Side-chain swaps in a minibinder against gluconokinase

An arginine of the target stood out at this site, touched by the starting binder's N-terminal loop and by backbone around the end of its second helix. The target was gluconokinase from an FCB group bacterium, and the binder was a three-helix, 68-residue miniprotein. Nothing here was measured; all structures and effects on binding were predicted.

Target sequence: MIIIVMGVSGCGKTTISSQLSQKTGIPYYDADDFHPKSNIDKMARGSALNDDDRLPWLKLLADTILEWSSKKGGVLACSALKEKYRAILSSKYKDIIWVYLSGSKDLIKQRIEARSGHYMNSDLLNSQFHDLEVPNYGIHIDISETPEKIINTIVSKLK

Starting binder, the first lead: QNFLSPRTQRRLKRAWQLLLRYGATRPQLQFAFSLVADASTERQVRRAIRGMRGSIRYLKRRARRARQ

Predicted starting complex, target first:
């Protein structure tokens, strides 16, 4: 079973993915851990990743998703904001269960500010929402619910 | 609630301010922001700070060369 937990930065992808993994026994993975070294080095040098940089990363994830599907499965935390990224991720294994963590910009901003304070530019969250192409498929979760309630909702829909 | 120690909060703020001071690009800031925003543990935030310091080191070298 392959589950991809998606949404904008700060929506709770890491928390929900790790708790879902603990509840189901399916291994947890973070998409950011799969970047090739060249992407990591490019970002460290101050250069933006473009879609040509993302393509090898997304293809590696697609191949890895296929591998996980034949083993213990996977719960993958991945922003996956655009439909073209999601199409690549599902290019090798088709039966992905998508979980979209939905939340207002204000709620997510409040959560980030409670963690780190007000010094990070809130307009960086605006570009995440600008890039987001909300899927018309998958399990849609309101992040205003507690993590426990969210996990129970997801698990109920897996059956 | 805030799972970060006061020391880690100060280190994060300083790292962010240094990125701005040395002219970090919007994509650099976006990547650092996303790592922090997605973190659920203090260890994950410390990892993000380490990445930011790598970027700061690079930006400092570039700024020095630009003055020459």
């Amino acid at each position: 079973m392959i589950i991809i937990v998606m949404g904008v930065s700060g929506c709770g992808k890491t928390t929900i993915s790790s708790q879902l993994s603990q509840k189901t026994g399916i291994p947890y993975y973070d998409a950011d851990d799969f970047h090739p070294k060249s992407n990591i080095d490019k970002m460290a040098r101050g250069s933006a990743l473009n879609d040509d940089d993302r393509l090898p990363w997304l293809k590696l994830l697609a191949d890895t998703i296929l591998e996980w599907s034949s083993k213990k499965g996977g719960v993958l935390a991945c922003s996956a904001l655009k439909e073209k990224y999601r199409a690549i991720l599902s290019s090798k294994y088709k039966d992905i269960i998508w979980v979209y963590l939905s939340g207002s910009k204000d709620l997510i901003k409040q959560r980030i500010e409670a963690r780190s304070g007000h010094y990070m530019n809130s307009d960086l969250l605006n570009s995440q929402f600008h890039d987001l192409e909300v899927p018309n498929y998958g399990i849609h979760i309101d992040i205003s619910e507690t993590p426990e309630k969210i996990i129970n909702t997801i698990v109920s829909k897996l059956k | 609630q805030n799972f970060l120690s006061p020391r880690t909060q100060r280190r994060l703020k300083r790292a962010w301010q240094l990125l701005l001071r040395y002219g970090a690009t919007r994509p650099q800031l976006q990547f650092a922001f996303s790592l922090v925003a997605d973190a659920s543990t203090e260890r994950q935030v410390r990892r993000a700070i380490r990445g930011m310091r790598g970027s700061i080191r690079y930006l400092k070298r570039r700024a020095r060369r630009a003055r020459q």

The first candidate swapped Leu12 to Phe in helix 1, where leucine rested against target Ser116 and Met120. Judged against the current lead, the swap diminished predicted binding. No reliable placement emerged, perhaps because the ring was too bulky.

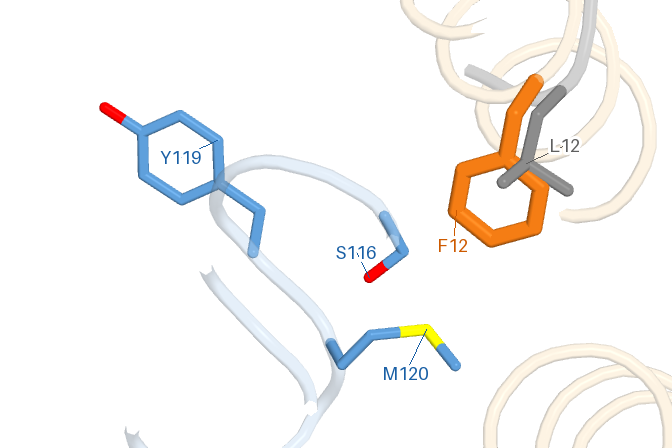
Leu12 to Phe, with the old side chain gray, the new one orange, and target Ser116, Tyr119 and Met120 blue. Each close-up shows one of several predicted models, with close polar atoms joined by dashes; the description keeps to bonds found in a majority of the models.

Ser55 to His changed a helix 3 residue that grazed target Ala44. Owing to this swap, the modelled complex weakened. The binder shifted, and histidine met target Tyr119 and the Ser116 backbone, suggesting that it fitted poorly in serine's place.

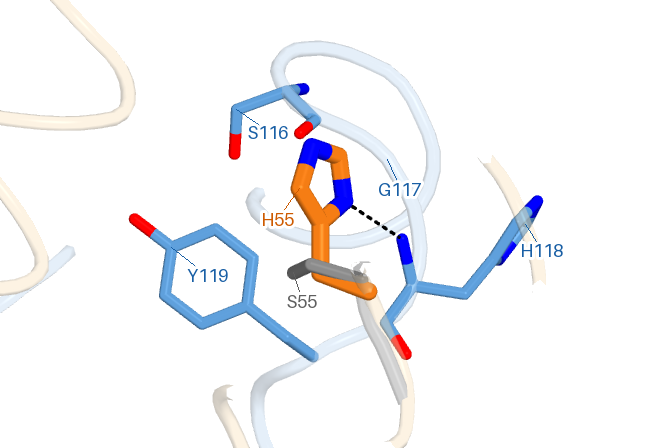
Ser55 to His near target Ser116 and Tyr119, with the old binder overlaid on the new pose.

Ser55 to Thr was evaluated at the same spot beside target Ala44. This candidate was predicted to bind about as strongly as the lead and was not kept. Threonine likewise only brushed Ala44.

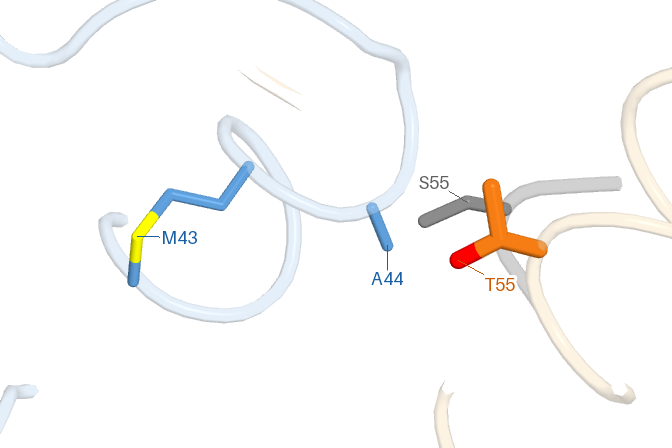
Ser55 to Thr beside target Met43 and Ala44.

Leu12 to Ile reshaped the side chain lying against target Ser116 and Met120. The prediction was favorable, and this became the current lead. Isoleucine met target Tyr119, while binder Gln9 gained a hydrogen bond to the target's Arg115 backbone and binder Arg43 paired with target Asp33. Branching nearer the backbone may have seated helix 1 better.

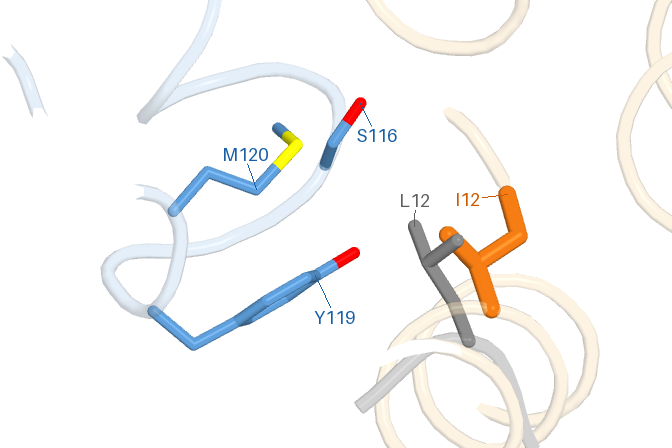
Leu12 to Ile among target Ser116, Tyr119 and Met120.

Phe31 to Trp enlarged a helix 2 ring touching target Met43 and Ala44. Relative to the lead, predicted binding diminished. The binder docked differently, with tryptophan over by target Ser9, Ile112 and Met120. Within this sequence, the larger ring apparently did not suit the original arrangement.

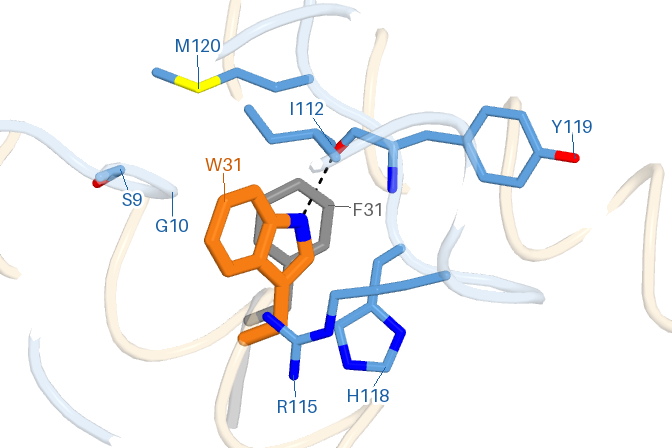
Phe31 to Trp near target Ser9, Ile112 and Met120, with the old binder overlaid on the new pose.

Arg26 to Asn and Leu29 to Ile came together in helix 2, where arginine formed a salt bridge with target Asp123 and leucine touched target Leu124. With these swaps, the computed complex weakened. Ile29 kept its partner but Asn26 had none, so lost reach was a possible cause.

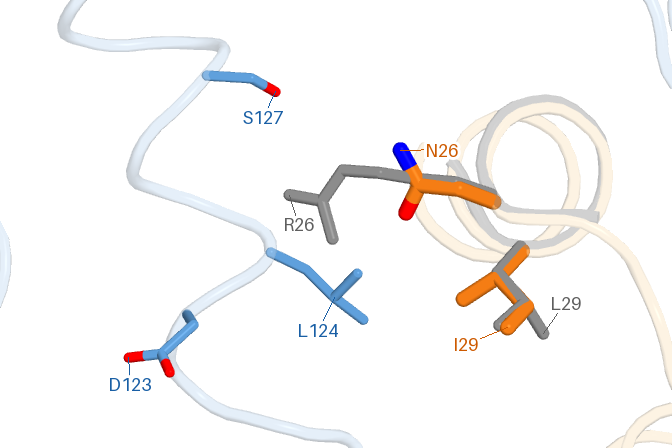
Arg26 to Asn and Leu29 to Ile beside target Asp123 and Leu124.

Gln28 to Met and Gln44 to Leu were evaluated together. The first glutamine hydrogen-bonded to the target's Ala44 backbone, and the second, in helix 3, to its Thr14 and Asp30. This candidate was expected to bind far more weakly than the lead. It found no dependable position, plausibly because greasy side chains could not replace those bonds.

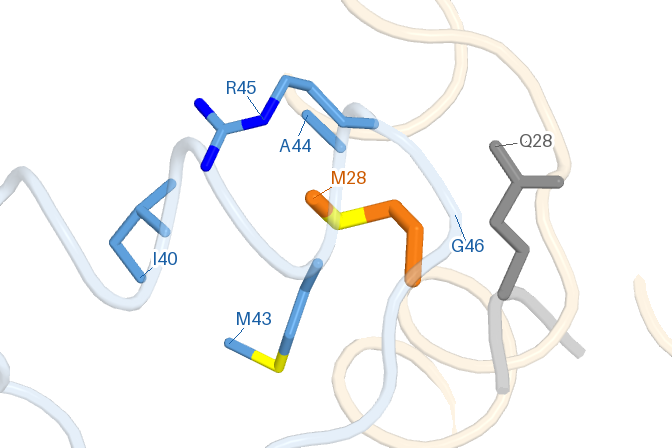
Gln28 to Met near target Ala44, Arg45 and Gly46.

Trp16 to His altered a helix 1 ring covering target Tyr119, Met120 and Leu124, while Thr25 to His altered a loop residue bonded to the target's Gly46 backbone. The prediction was strongly unfavorable. Docking became uncertain, possibly through lost hydrophobic cover.

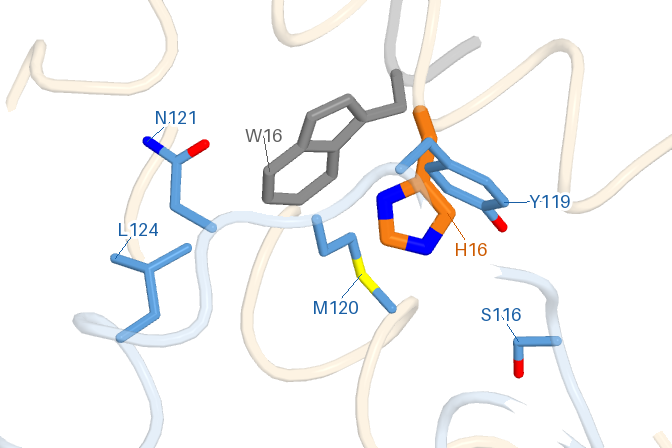
Trp16 to His near target Tyr119, Met120 and Leu124, with the variant overlaid on the earlier pose.

Leu29 to Val and Phe33 to Arg changed helix 2 residues that both touched target Leu124, with phenylalanine also reaching Ile112, Met120 and Leu125. Against the lead, the pair greatly diminished predicted binding. No clear pose remained, and burying a charge in that oily patch was a likely cost.

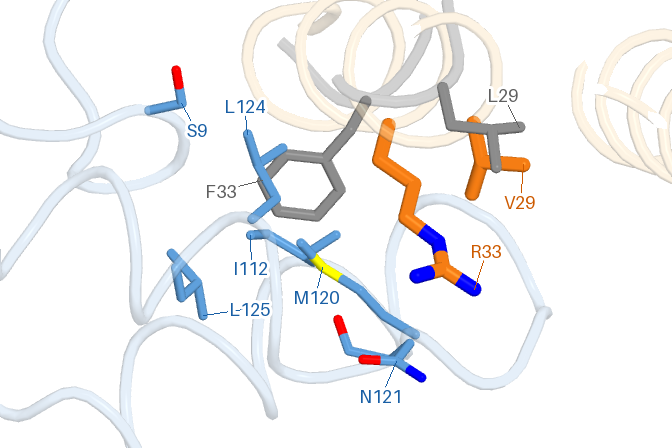
Phe33 to Arg and Leu29 to Val among target Ile112, Met120, Leu124 and Leu125.

Ala37 to Asn, in helix 2 against target Ser9 and Ile112, accompanied Gln44 to Ser, at the contact with target Thr14 and Asp30. Owing to the pair, the modelled complex weakened sharply and had no trustworthy geometry. Asparagine may have been crowded, or serine too short.

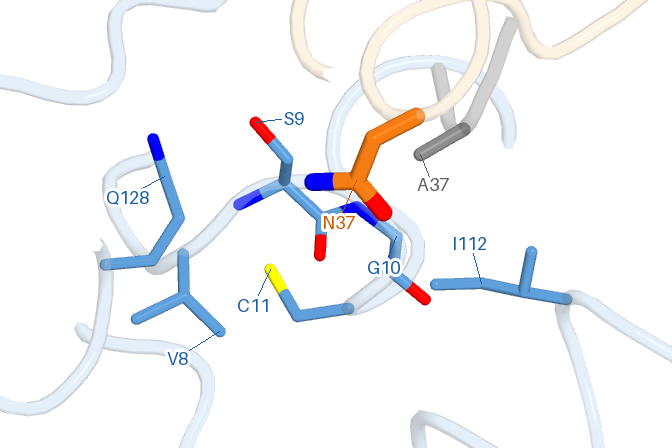
Ala37 to Asn near target Ser9 and Ile112, with the variant overlaid on the earlier pose.

Ile12 to Val and Arg26 to His were evaluated next, replacing the partners of target Tyr119 and Asp123, respectively. Predicted binding was far weaker than the lead's. Valine only skimmed the surface, and histidine lay on target Leu124 without the salt bridge. Either shortening could have contributed.

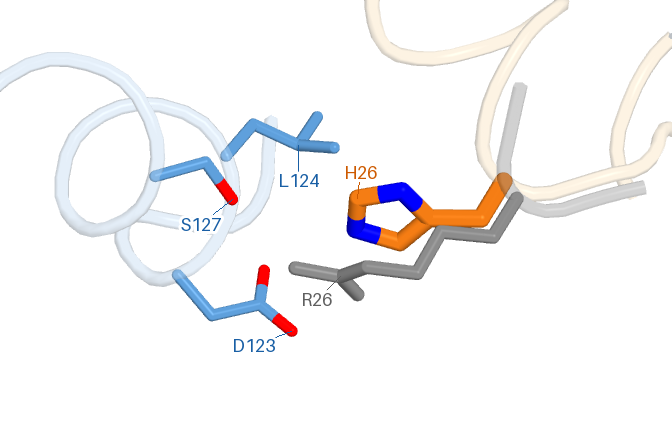
Arg26 to His beside target Asp123, Leu124 and Ser127.

Phe31 to Trp and Phe33 to Leu replaced one ring facing target Met43 and Ala44 and another facing the patch around target Met120. The computed effect was favorable, and both swaps entered the lead. Trp31 kept its neighbors and added target Ile40, while Leu33 retained the patch. Since Trp31 alone had fared worse, the smaller leucine probably let the helix accommodate it.

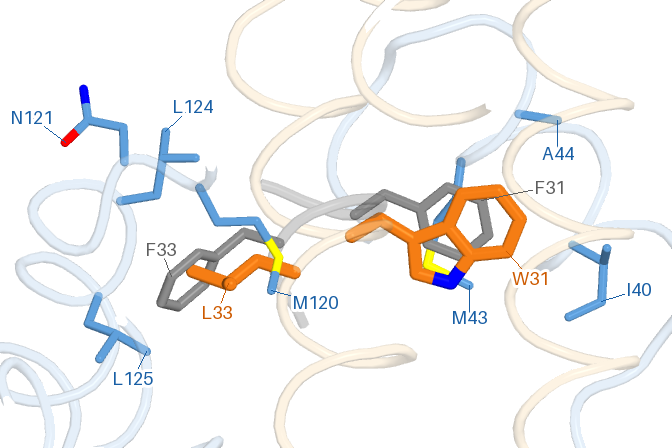
Phe33 to Leu and Phe31 to Trp with target Ile40, Met43, Met120 and Leu124.

Leu35 to His and Val36 to Ser followed in helix 2, where leucine had no lasting partner and valine touched target Met120. Compared with the lead, predicted binding fell steeply. His35 remained unengaged, Ser36 left Met120, and binder Trp31 and Leu33 lost some packing, suggesting a looser hydrophobic face.

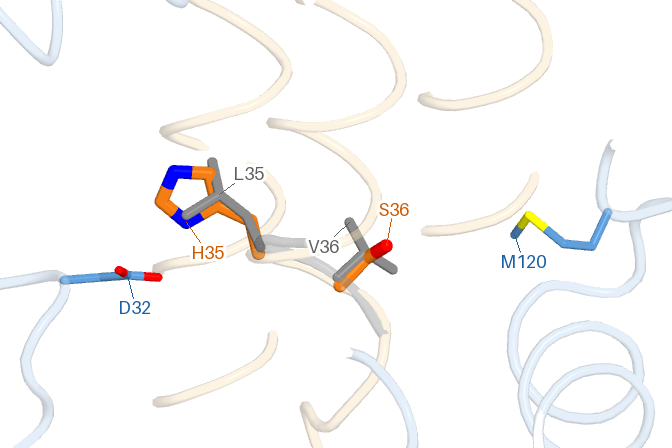
Val36 to Ser and Leu35 to His with target Asp32 and Met120.

Trp31 to Gln and Leu33 to Lys changed the residues covering the patches around target Met43 and Met120. With both swaps, the predicted complex weakened greatly. The binder could not be placed reliably, probably because polar groups suited these nonpolar surfaces poorly.

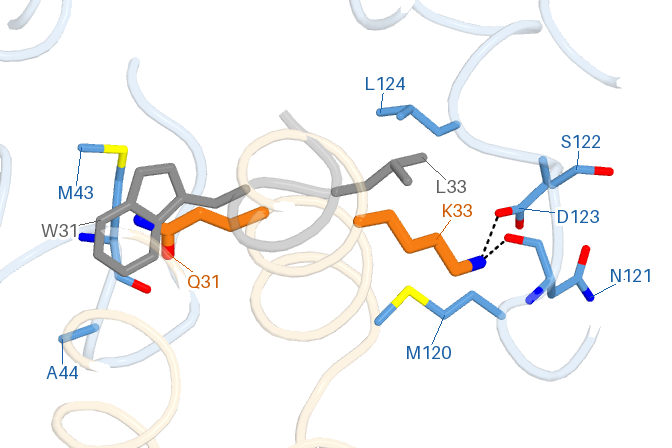
Leu33 to Lys and Trp31 to Gln with target Met43, Met120 and Leu124.

Gln28 to Val was evaluated alone, where glutamine bonded to the target's Ala44 backbone and touched its Arg45 and Gly46. This candidate was predicted to bind more weakly than the lead. Valine kept only Gly46, which pointed to a need for the long, hydrogen-bonding amide.

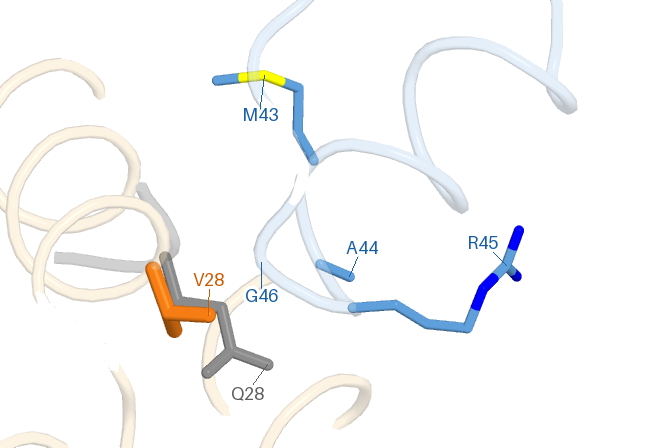
Gln28 to Val beside target Ala44, Arg45 and Gly46.

Pro27 to Ala changed a helix 2 residue lying along target Gly46, Ser47 and Ala48, and Gly51 to Tyr changed a helix 3 residue without a stable contact. The prediction was favorable, and both were carried forward. Ala27 kept Ser47 and Ala48, Tyr51 reached target Ile40, and binder Ser34 gained hydrogen bonds to target Ser9 and Gln128. Covering Ile40 may have helped, although neither swap was tested alone.

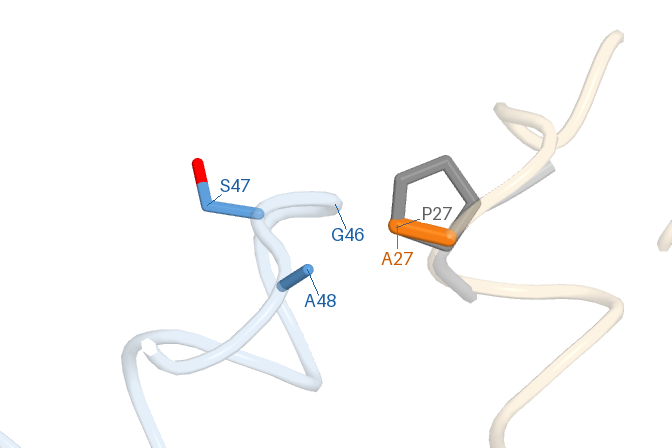
Pro27 to Ala beside target Gly46, Ser47 and Ala48.

Asp38 to Tyr came with Tyr51 to His. The aspartate, ending helix 2, paired with target Lys13 and hydrogen-bonded to target Ser9, Gly10 and Thr14, while Tyr51 touched target Ile40. Judged against the lead, predicted binding was greatly diminished, with no convincing pose. That lysine belongs to a typical phosphate-binding motif, so losing the negative charge was a plausible cause.

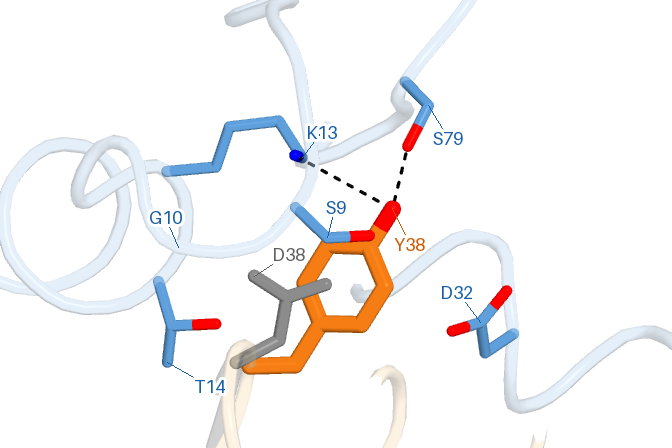
Asp38 to Tyr among target Ser9, Gly10, Lys13 and Thr14.

Asp38 to Trp and Arg43 to Tyr, the latter in helix 3, replaced the salt-bridge partners of target Lys13 and Asp33. Owing to these swaps, the modelled complex weakened severely. The binder shifted, tryptophan lay toward target Ile112 and Met120, and tyrosine hydrogen-bonded to Asp33. The new contacts apparently could not make up for the charge pairs.

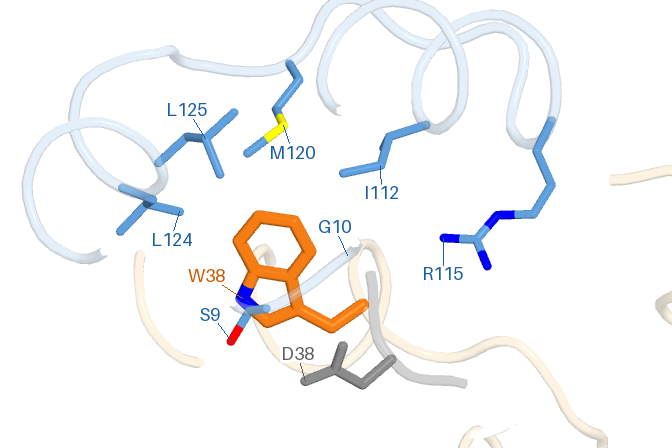
Asp38 to Trp near target Ser9, Gly10, Ile112 and Met120.

The best design overall carried Leu12 to Ile, Pro27 to Ala, Phe31 to Trp, Phe33 to Leu and Gly51 to Tyr. It was predicted to bind far better than the start, with a confidently modelled interface.

Final binder: QNFLSPRTQRRIKRAWQLLLRYGATRAQLQWALSLVADASTERQVRRAIRYMRGSIRYLKRRARRARQ

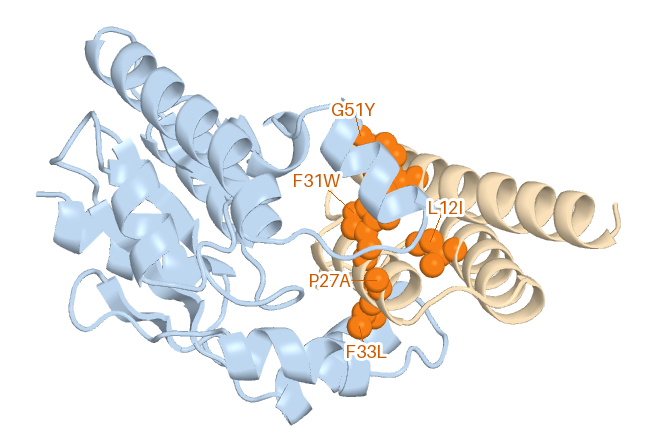
The whole final complex, with the target pale blue, the binder pale orange and side chains that differ from the start as orange spheres.

The predictions favored a binder whose second helix spanned two hydrophobic patches. Binder Trp16, Leu29, Leu33 and Val36 covered the one around target Met120 and Leu124, while binder Trp31 and Tyr51 covered the one around target Ile40. Size mattered: isoleucine did best at binder position 12, and tryptophan at 31 was favored only alongside leucine at 33. The best design also had small alanines at 27 and 37, an acidic Asp38 facing target Lys13, a basic Arg43 facing target Asp33, and hydrogen-bonding glutamines at 28 and 44.

The predictions disfavored polar or charged swaps on the hydrophobic face, aromatic rings at binder positions 12, 38 and 55, shorter residues at 26, and loss of those glutamines. Many of these changes came in pairs, so their individual costs remained uncertain.